The target is a putative pre-16S rRNA nuclease from Clostridia.

Target sequence: MVAKKILGVDYGEARTGLAYSDALGLYAVGMGNVKGYNLEKAAEEIVKKAKEIGAELIVIGKPFNMNFTAGEKVEKVTELARIIGTLCDIPIDFYDERLTTVSAHQILQTSGVRAKNRKGVVDSLAAELILQGYMDRQKNITK

Starting binder sequence: NNMSPEERERERIRLMRLIHLMKRVLEIMKEFRDDPDGEEVKKVLKQVALVLFNEVMKGPFEDLRRKAERIMKEIMAL

Co-folded model of the target and the binder:
Amino acid sequence: MVAKKILGVDYGEARTGLAYSDALGLYAVGMGNVKGYNLEKAAEEIVKKAKEIGAELIVIGKPFNMNFTAGEKVEKVTELARIIGTLCDIPIDFYDERLTTVSAHQILQTSGVRAKNRKGVVDSLAAELILQGYMDRQKNITK
Amino acid sequence: NNMSPEERERERIRLMRLIHLMKRVLEIMKEFRDDPDGEEVKKVLKQVALVLFNEVMKGPFEDLRRKAERIMKEIMAL
């Protein structure tokens, strides 16, 4: 039984965190970050990584809406997905924020430690939280 | 609340995934062990681990609770 290869994406303006689903669809595996100070560069790097791993699905986290800037991030994530769609045919889905991993992700987002992260590992952890929450929601990934 | 065998297996997989994330937190904290600016990152990662840990500890699987406790002890020692 071979699980679909999924690339998880946690968009950030300076750096975007990445994770992928393992071969059995059990765990998200962090893969660091990509840099892109604009949406076009971020999309190019995301597509490059998606093709490198043979991703069959790209999942992009939707930011929770605590204030006006969260609304702007939602618009950027939507435009990011549109640009990715112009660069490849890999389907794109968005992550719904209903699981325990959402609380963990919010701690990372509100703390500011991702901005201080010099090794990309906190960015990849944030993407792992997004992707693993998505995988839990799918119900049929590993049965 | 009585879980069917299928529901119990899904719940076990869900909690195993949370333990996997706790192990990831521990690995990341070790990368910041000698970083002079790493204390703030470690404090935040301990908060992340606590959320994951508490969810596992609410679950019905004693073996998973014991595993989470061992990992949490390592996390809190850093």
């Amino acid at each position: 039984m071979v699980a679909k290869k999924i690339l998880g994406v946690d968009y950030g303006e300076a750096r975007t965190g990445l994770a992928y689903s393992d071969a059995l669809g059990l765990y998200a595996v962090g893969m660091g970050n990509v840099k892109g100070y604009n949406l076009e560069k971020a999309a190019e790097e995301i597509v490059k990584k998606a093709k490198e791993i043979g991703a069959e699905l790209i999942v992009i986290g939707k930011p929770f809406n605590m204030n006006f800037t969260a609304g702007e991030k939602v618009e950027k994530v939507t435009e990011l997905a549109r640009i990715i769609g112009t660069l490849c045919d890999i389907p794109i889905d968005f992550y719904d924020e209903r699981l325990t991993t959402v609380s963990a992700h919010q701690i990372l987002q509100t703390s500011g430690v991702r901005a201080k992260n010099r090794k990309g590992v906190v960015d990849s952890l944030a993407a792992e939280l997004i992707l693993q929450g998505y995988m839990d929601r799918q119900k049929n990934i590993t049965k | 609340n009585n879980m069917s065998p299928e529901e119990r297996e899904r719940e076990r997989i869900r909690l195993m995934r949370l333990i996997h994330l706790m192990k990831r937190v521990l690995e990341i904290m070790k990368e910041f062990r000698d970083d002079p600016d790493g204390e703030e990152v470690k404090k935040v990662l301990k908060q992340v681990a606590l959320v994951l840990f508490n969810e596992v500890m609410k679950g019905p699987f004693e073996d998973l609770r014991r595993k989470a406790e061992r990992i949490m002890k390592e996390i809190m020692a850093l």

Every complex described here is a computer model, and every binding outcome is a prediction rather than a measurement.

Problem: What does V41→A do in helix 2 of the starting binder?

Solution: Computed binding holds steady, so the starting design remains the current lead. Alanine still reaches target V113, as valine does, suggesting that a small nonpolar side chain suffices.

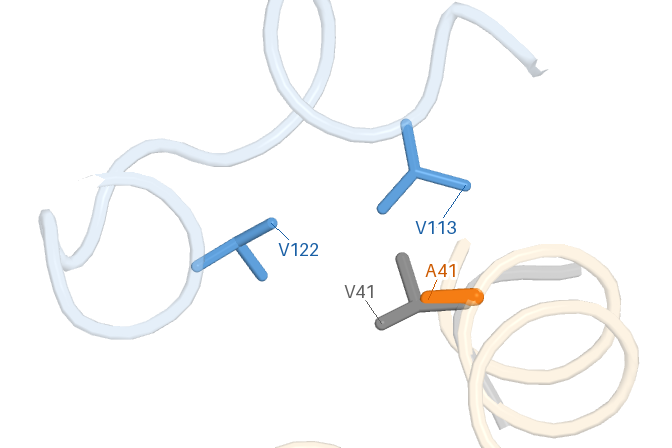
V41→A beside target V113 and V122, with the old side chain gray, the new one orange and target residues blue. The close-ups each come from a single predicted structure, whose polar contacts are dashed; the discussion ignores those that don't recur across predictions.

Problem: Does E6→D, early in binder helix 1, matter?

Solution: No gain or loss is predicted, and the change is dropped. Neither acid keeps contact with the target. Binder D37 loses its salt bridge to target R118, apparently at little cost.

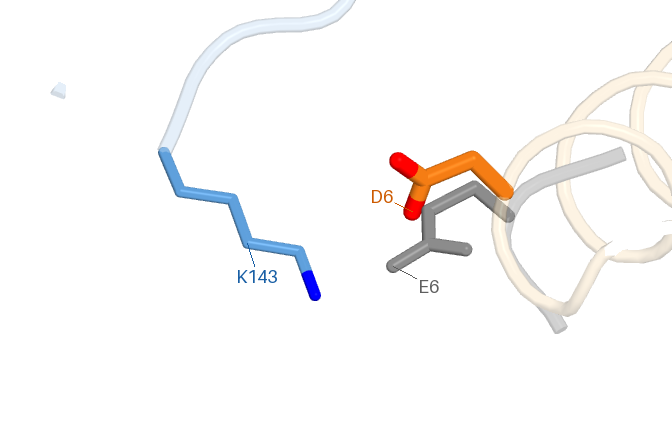
E6→D with target K143.

Problem: How does H20→A + E55→F, spanning binder helices 1 and 2, fare?

Solution: Expected affinity is about the same, and the current lead stays. Alanine gives up histidine's hydrogen bond to the backbone of target A28 but still touches target Y27. Phenylalanine meets target T100, as glutamate does. Neither original polar group seems essential, though the changes could offset each other.

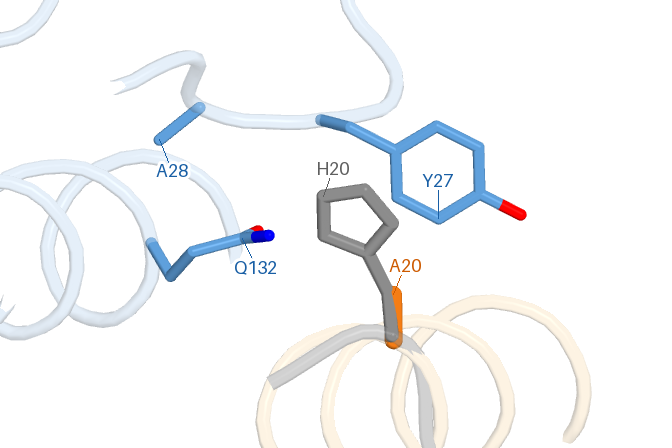
H20→A with target Y27, A28 and Q132.

Problem: What follows from R17→W + H20→F in binder helix 1?

Solution: The predicted loss is large, and the pair is rejected. Binder R17 hydrogen-bonds to the backbone of target G25 and L26, lies against target Y27, Q132 and M135, and forms a salt bridge with target D136. Tryptophan retains only contact with Q132, while binder F20 loses hold of the target. The rings may fit poorly, but their effects cannot be separated.

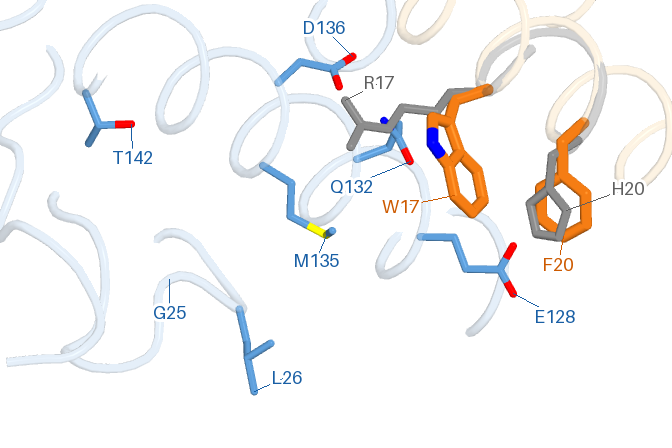
R17→W + H20→F with target G25, L26, Q132, M135 and D136.

Problem: How does the binder respond to L21→Y in helix 1?

Solution: Computed binding goes down, so leucine stays. Tyrosine keeps leucine's contacts with target E128, L129 and Q132 and adds hydrogen bonds to Q132 and the target's A28 backbone. However, binder R24 loses its hydrogen bond to target S124, and binder R17 its bond to target G25. The larger ring probably disturbs its neighbors.

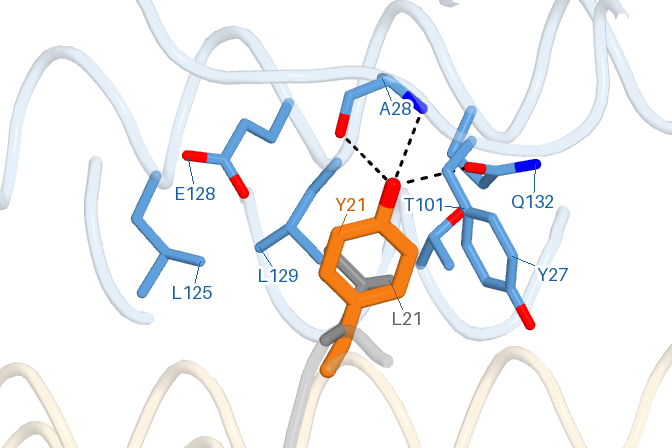
L21→Y with target A28, E128, L129 and Q132.

Problem: What about V44→A + K67→E, in binder helices 2 and 3?

Solution: The pair is computed to be favorable and becomes the current lead. Valine touches target S111 and V113, whereas alanine touches only V113. Position 67 stays clear of the target. A closer fit, alanine's preference for helices or the altered charge might help, but the contacts do not settle it.

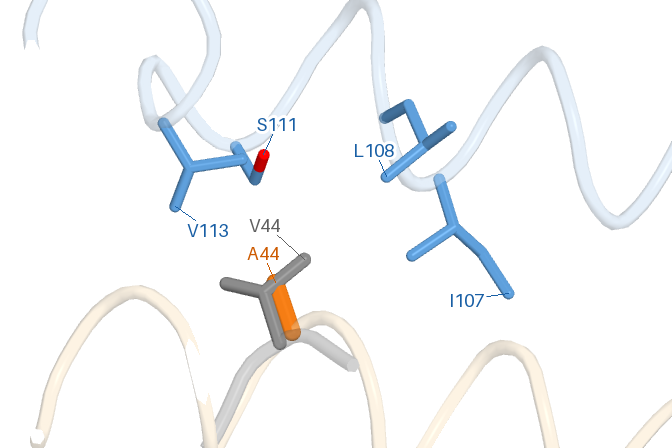
V44→A with target I107, L108, S111 and V113.

Problem: Where does M16→L + H20→W, in binder helix 1, leave things?

Solution: This mutant is expected to reduce affinity and is set aside. Position 16 only grazes target Y27 with either side chain. Tryptophan keeps contact with Y27 and makes the hydrogen bond to the target's A28 backbone that histidine lacks in the current lead. These contacts leave the loss unexplained.

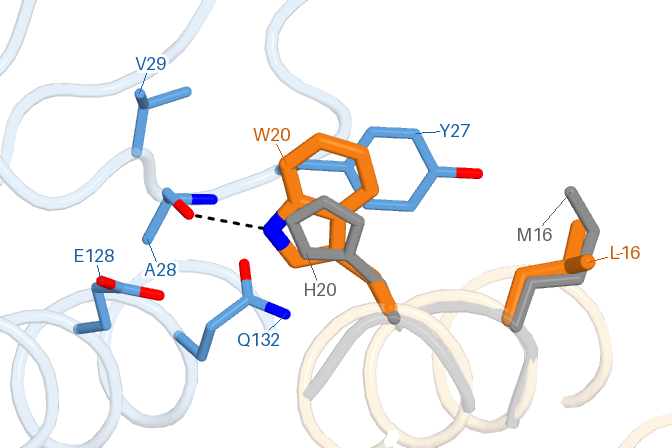
M16→L + H20→W with target Y27, A28 and Q132.

Problem: What happens with E7→I + R17→I in binder helix 1?

Solution: The result is a predicted loss, so neither is kept. Position 7 has no lasting target contact either way. Isoleucine at 17 touches target L26 and Q132, but its side chain cannot supply arginine's hydrogen bonds or salt bridge to target D136. Losing that polar character is a plausible cause.

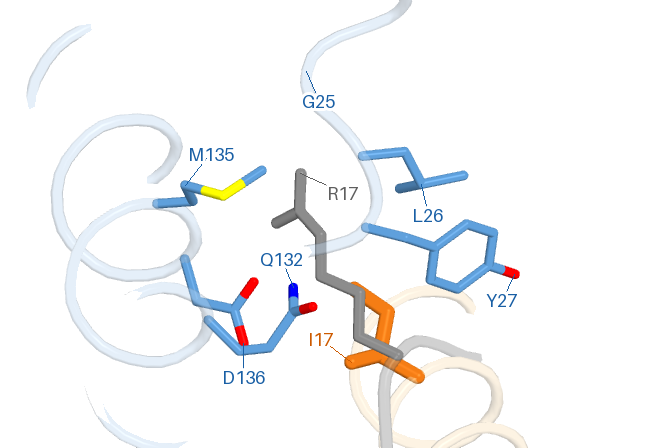
R17→I with target G25, L26, Q132 and D136.

Problem: What is the effect of R17→S on the binder?

Solution: Computed binding hardly moves, and R17 is retained. Serine loses the bonds to the target backbone, yet touches target Y27 and Q132 and hydrogen-bonds to target D136. Binder I13 also picks up target K139. A suitably placed polar group can apparently stand in for arginine.

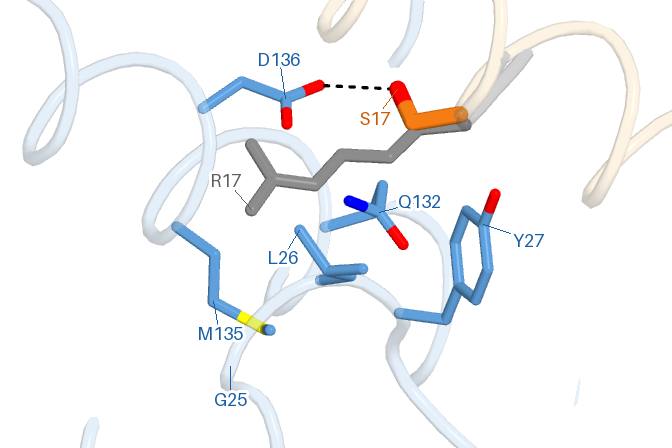
R17→S with target Y27, Q132 and D136.

Problem: And R17→S + E55→D, in binder helices 1 and 2?

Solution: Together they are computed to be unfavorable and are discarded. Serine makes the same contacts as before, and aspartate, like glutamate, touches and hydrogen-bonds to target T100. Since serine alone is neutral, suspicion falls on aspartate, at least in this pairing. Its weaker helix preference might matter; the contacts offer no explanation.

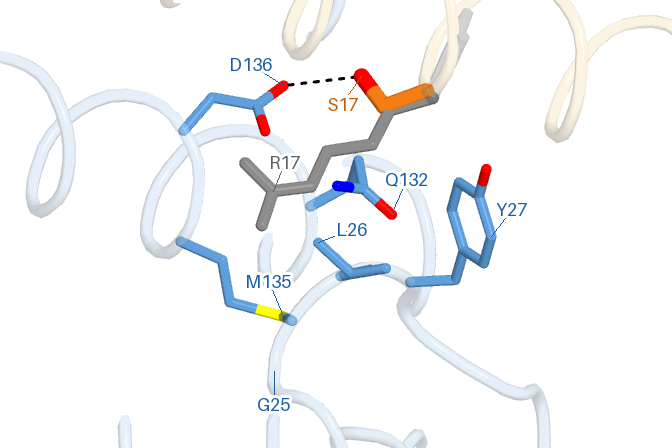
R17→S with target Y27, Q132 and D136.

Problem: How does R24→Y + E31→D play out in binder helix 1?

Solution: Expected affinity falls, leaving the current lead in place. Tyrosine preserves arginine's hydrogen bond to target S124 and touches target L125 and E128, but cannot form the salt bridge with E128. Either acid at 31 only brushes target K119 and V121, so the missing positive charge is the likelier cause.

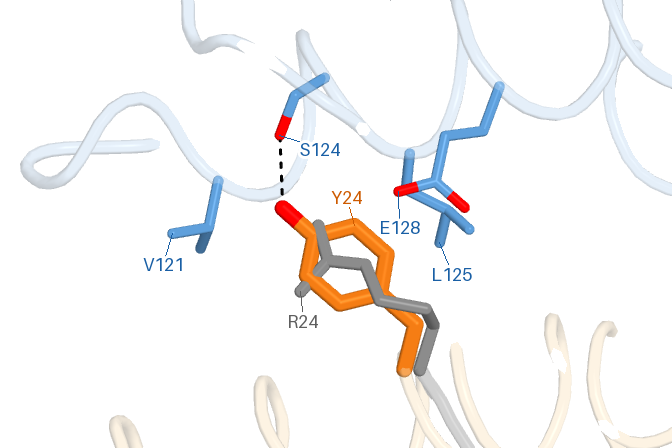
R24→Y with target S124, L125 and E128.

Problem: What comes of H20→R + V51→I, in binder helices 1 and 2?

Solution: Computed binding drops sharply, and both are rejected. Arginine keeps contact with target Y27 and bonds to the target's A28 backbone, while isoleucine meets target S103 and I107 more fully than valine does. Elsewhere, binder R17 loses its links to target Q132 and M135 and nears the like-charged target K139, and binder D35 loses its salt bridge to target R118. Added bulk at either site may shift the binder.

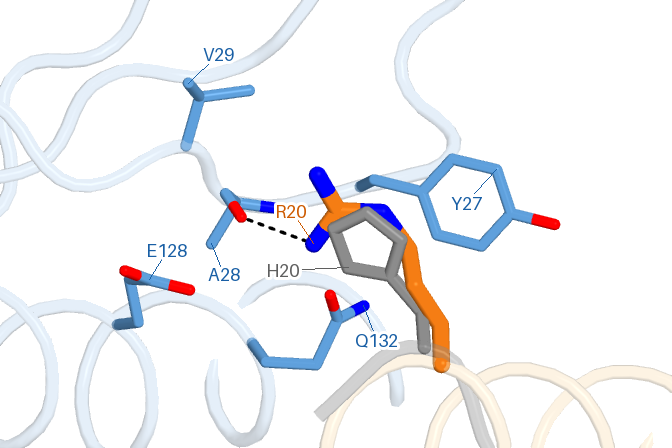
H20→R with target Y27, A28 and Q132.

Problem: What does L18→A do in binder helix 1?

Solution: It brings a predicted gain and joins V44→A + K67→E in the current lead. Leucine only skims target T101, and alanine makes no lasting target contact. Trimming this marginal side chain may let the helix settle better, although no new contact accounts for the gain.

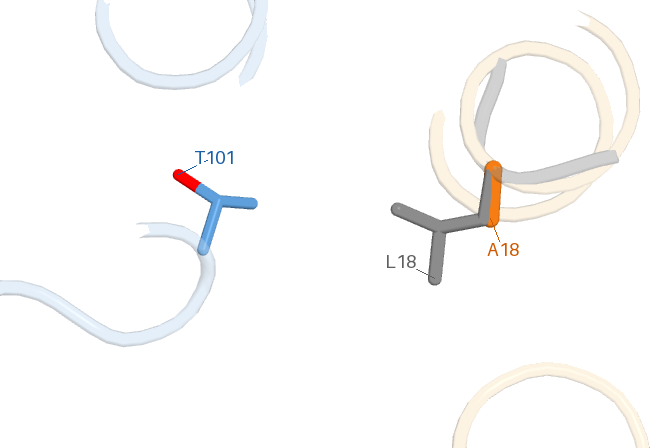
L18→A with target T101.

Problem: Does R33→E + K42→I, in a binder loop and helix 2, make a difference?

Solution: The prediction is essentially unchanged, and the pair is not adopted. Neither position engages the target before or after, which probably explains why removing their positive charges matters little.

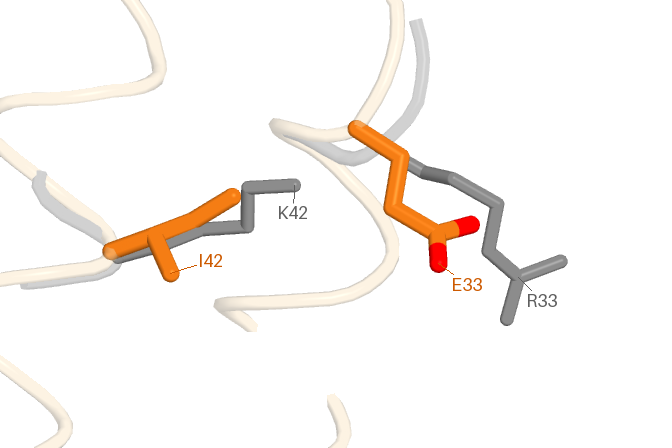
R33→E + K42→I, with no target residue near enough to draw.

Problem: How does the binder fare with K42→I alone?

Solution: Computed binding stays level, so lysine remains. Position 42 still makes no target contact. Binder V41 gains contact with target K116 and binder L21 loses contact with target E128, with no evident net effect.

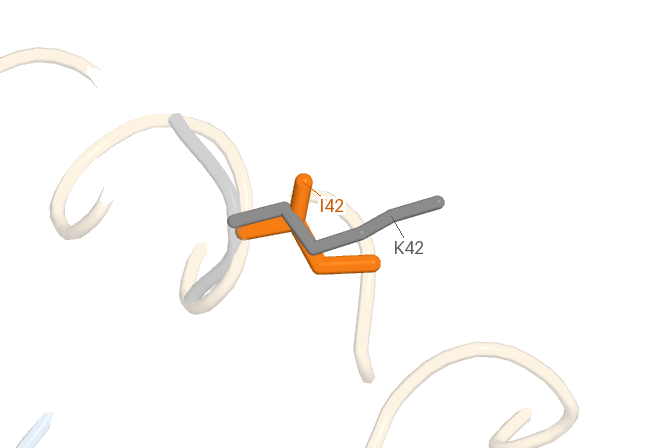
K42→I, with no target residue near enough to draw.

Problem: What about M29→K + R33→E, in binder helix 1 and the following loop?

Solution: The mutant is computed to be neutral and is not carried forward. Old and new side chains alike stay off the target, so their charges likely have little influence on it.

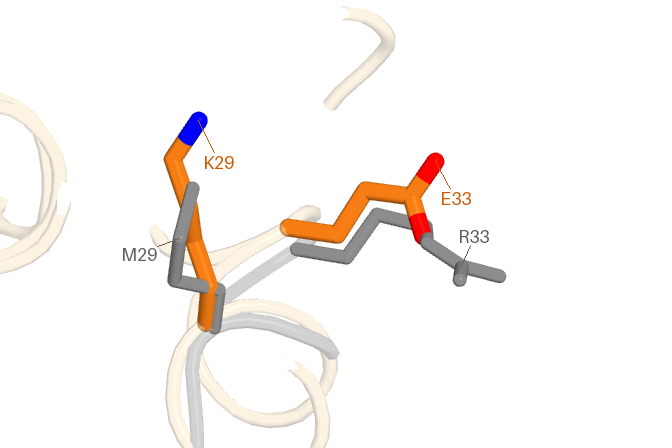
M29→K + R33→E, with no target residue near enough to draw.

Problem: What does M29→K do to the binder by itself?

Solution: Expected affinity again matches the current lead, which stays. Neither side chain engages the target, and the result suggests that the previous pair hides no opposing effects.

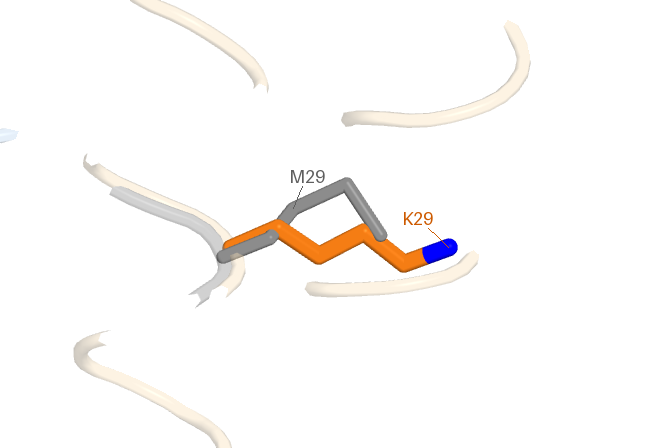
M29→K, with no target residue near enough to draw.

Problem: How does R17→N + L21→F in binder helix 1 turn out?

Solution: A large loss is predicted, and the mutant is dropped. Asparagine, though polar, only grazes target Y27, Q132 and D136. Phenylalanine adds target L125 to leucine's contacts, but binder H20 and R24 lose their hydrogen bonds to target A28 and S124. This echoes the disturbance seen with tyrosine at 21, though either change could contribute.

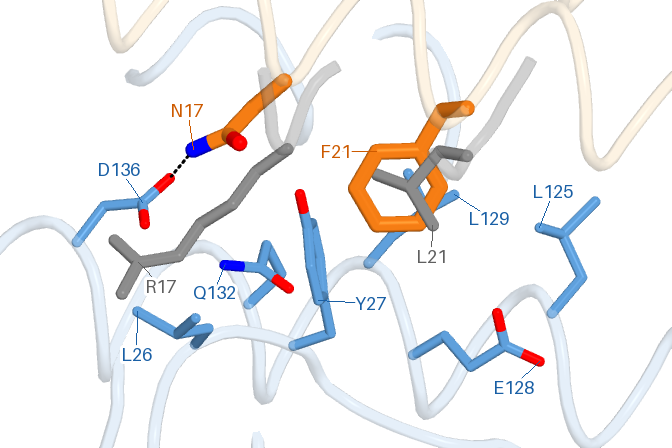
R17→N + L21→F with target Y27, L125, L129, Q132 and D136.

Problem: What follows from R24→M in binder helix 1?

Solution: The change is computed to be strongly unfavorable, so arginine stays. Methionine loses both the salt bridge to target E128 and the hydrogen bond to target S124, and makes only glancing contact with target L125 and E128. Tyrosine keeps that hydrogen bond and its mutant suffers less, suggesting that both charge and hydrogen bonding count.

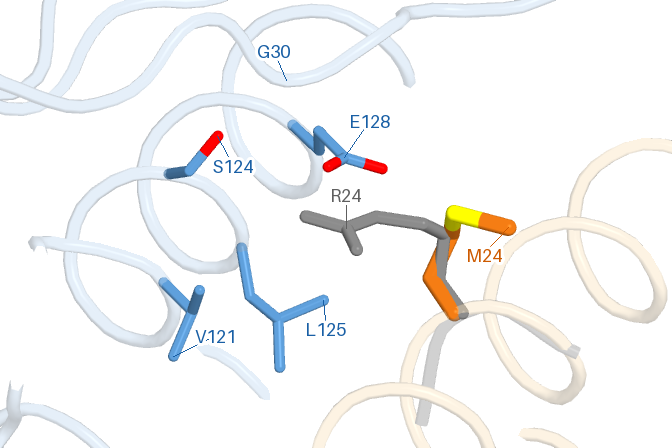
R24→M with target S124, L125 and E128.

The best design carries L18→A + V44→A + K67→E. Its predicted binding is far better than that of the starting design, and its interface is modeled with confidence.

Final binder sequence: NNMSPEERERERIRLMRAIHLMKRVLEIMKEFRDDPDGEEVKKALKQVALVLFNEVMKGPFEDLRREAERIMKEIMAL

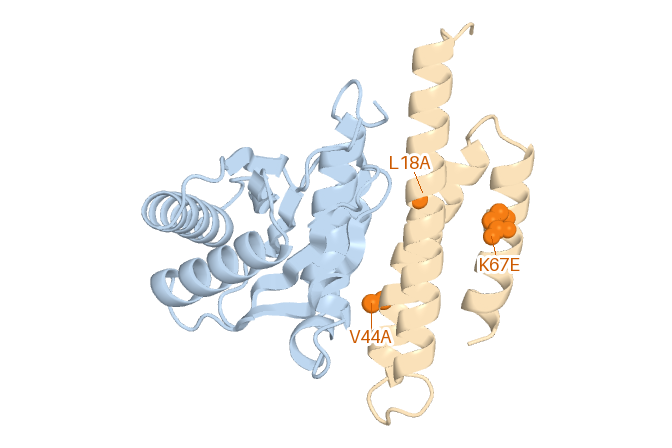
The final complex, with the target pale blue, the binder pale orange and side chains that differ from the start as orange spheres.

The predictions favor an interface centered on binder positions 17, 20, 21 and 24. At 24 they favor arginine, reaching target S124 and E128. At 21 they favor leucine against target E128, L129 and Q132. Position 17 appears to need a polar group that engages target D136, with arginine or serine serving. At 20, beside target Y27, histidine suits and alanine seems tolerated.

Nonpolar contacts extend the modeled interface: binder I28 and F32 meet target V121, binder V41 and A44 meet target V113, and binder V48 meets target A104, I107 and L108. Binder D35 pairs with target R118. Of these positions, only 41 and 44 are varied, and both accept alanine. Alanine is also favored at 18, while binder positions 6, 29, 33 and 42 appear permissive.

The predictions argue against aromatic rings at 21 and uncharged replacements at 24. Less certainly, because the evidence comes from paired changes, they also disfavor larger side chains at 20, tryptophan, isoleucine or asparagine at 17, and aspartate at 55.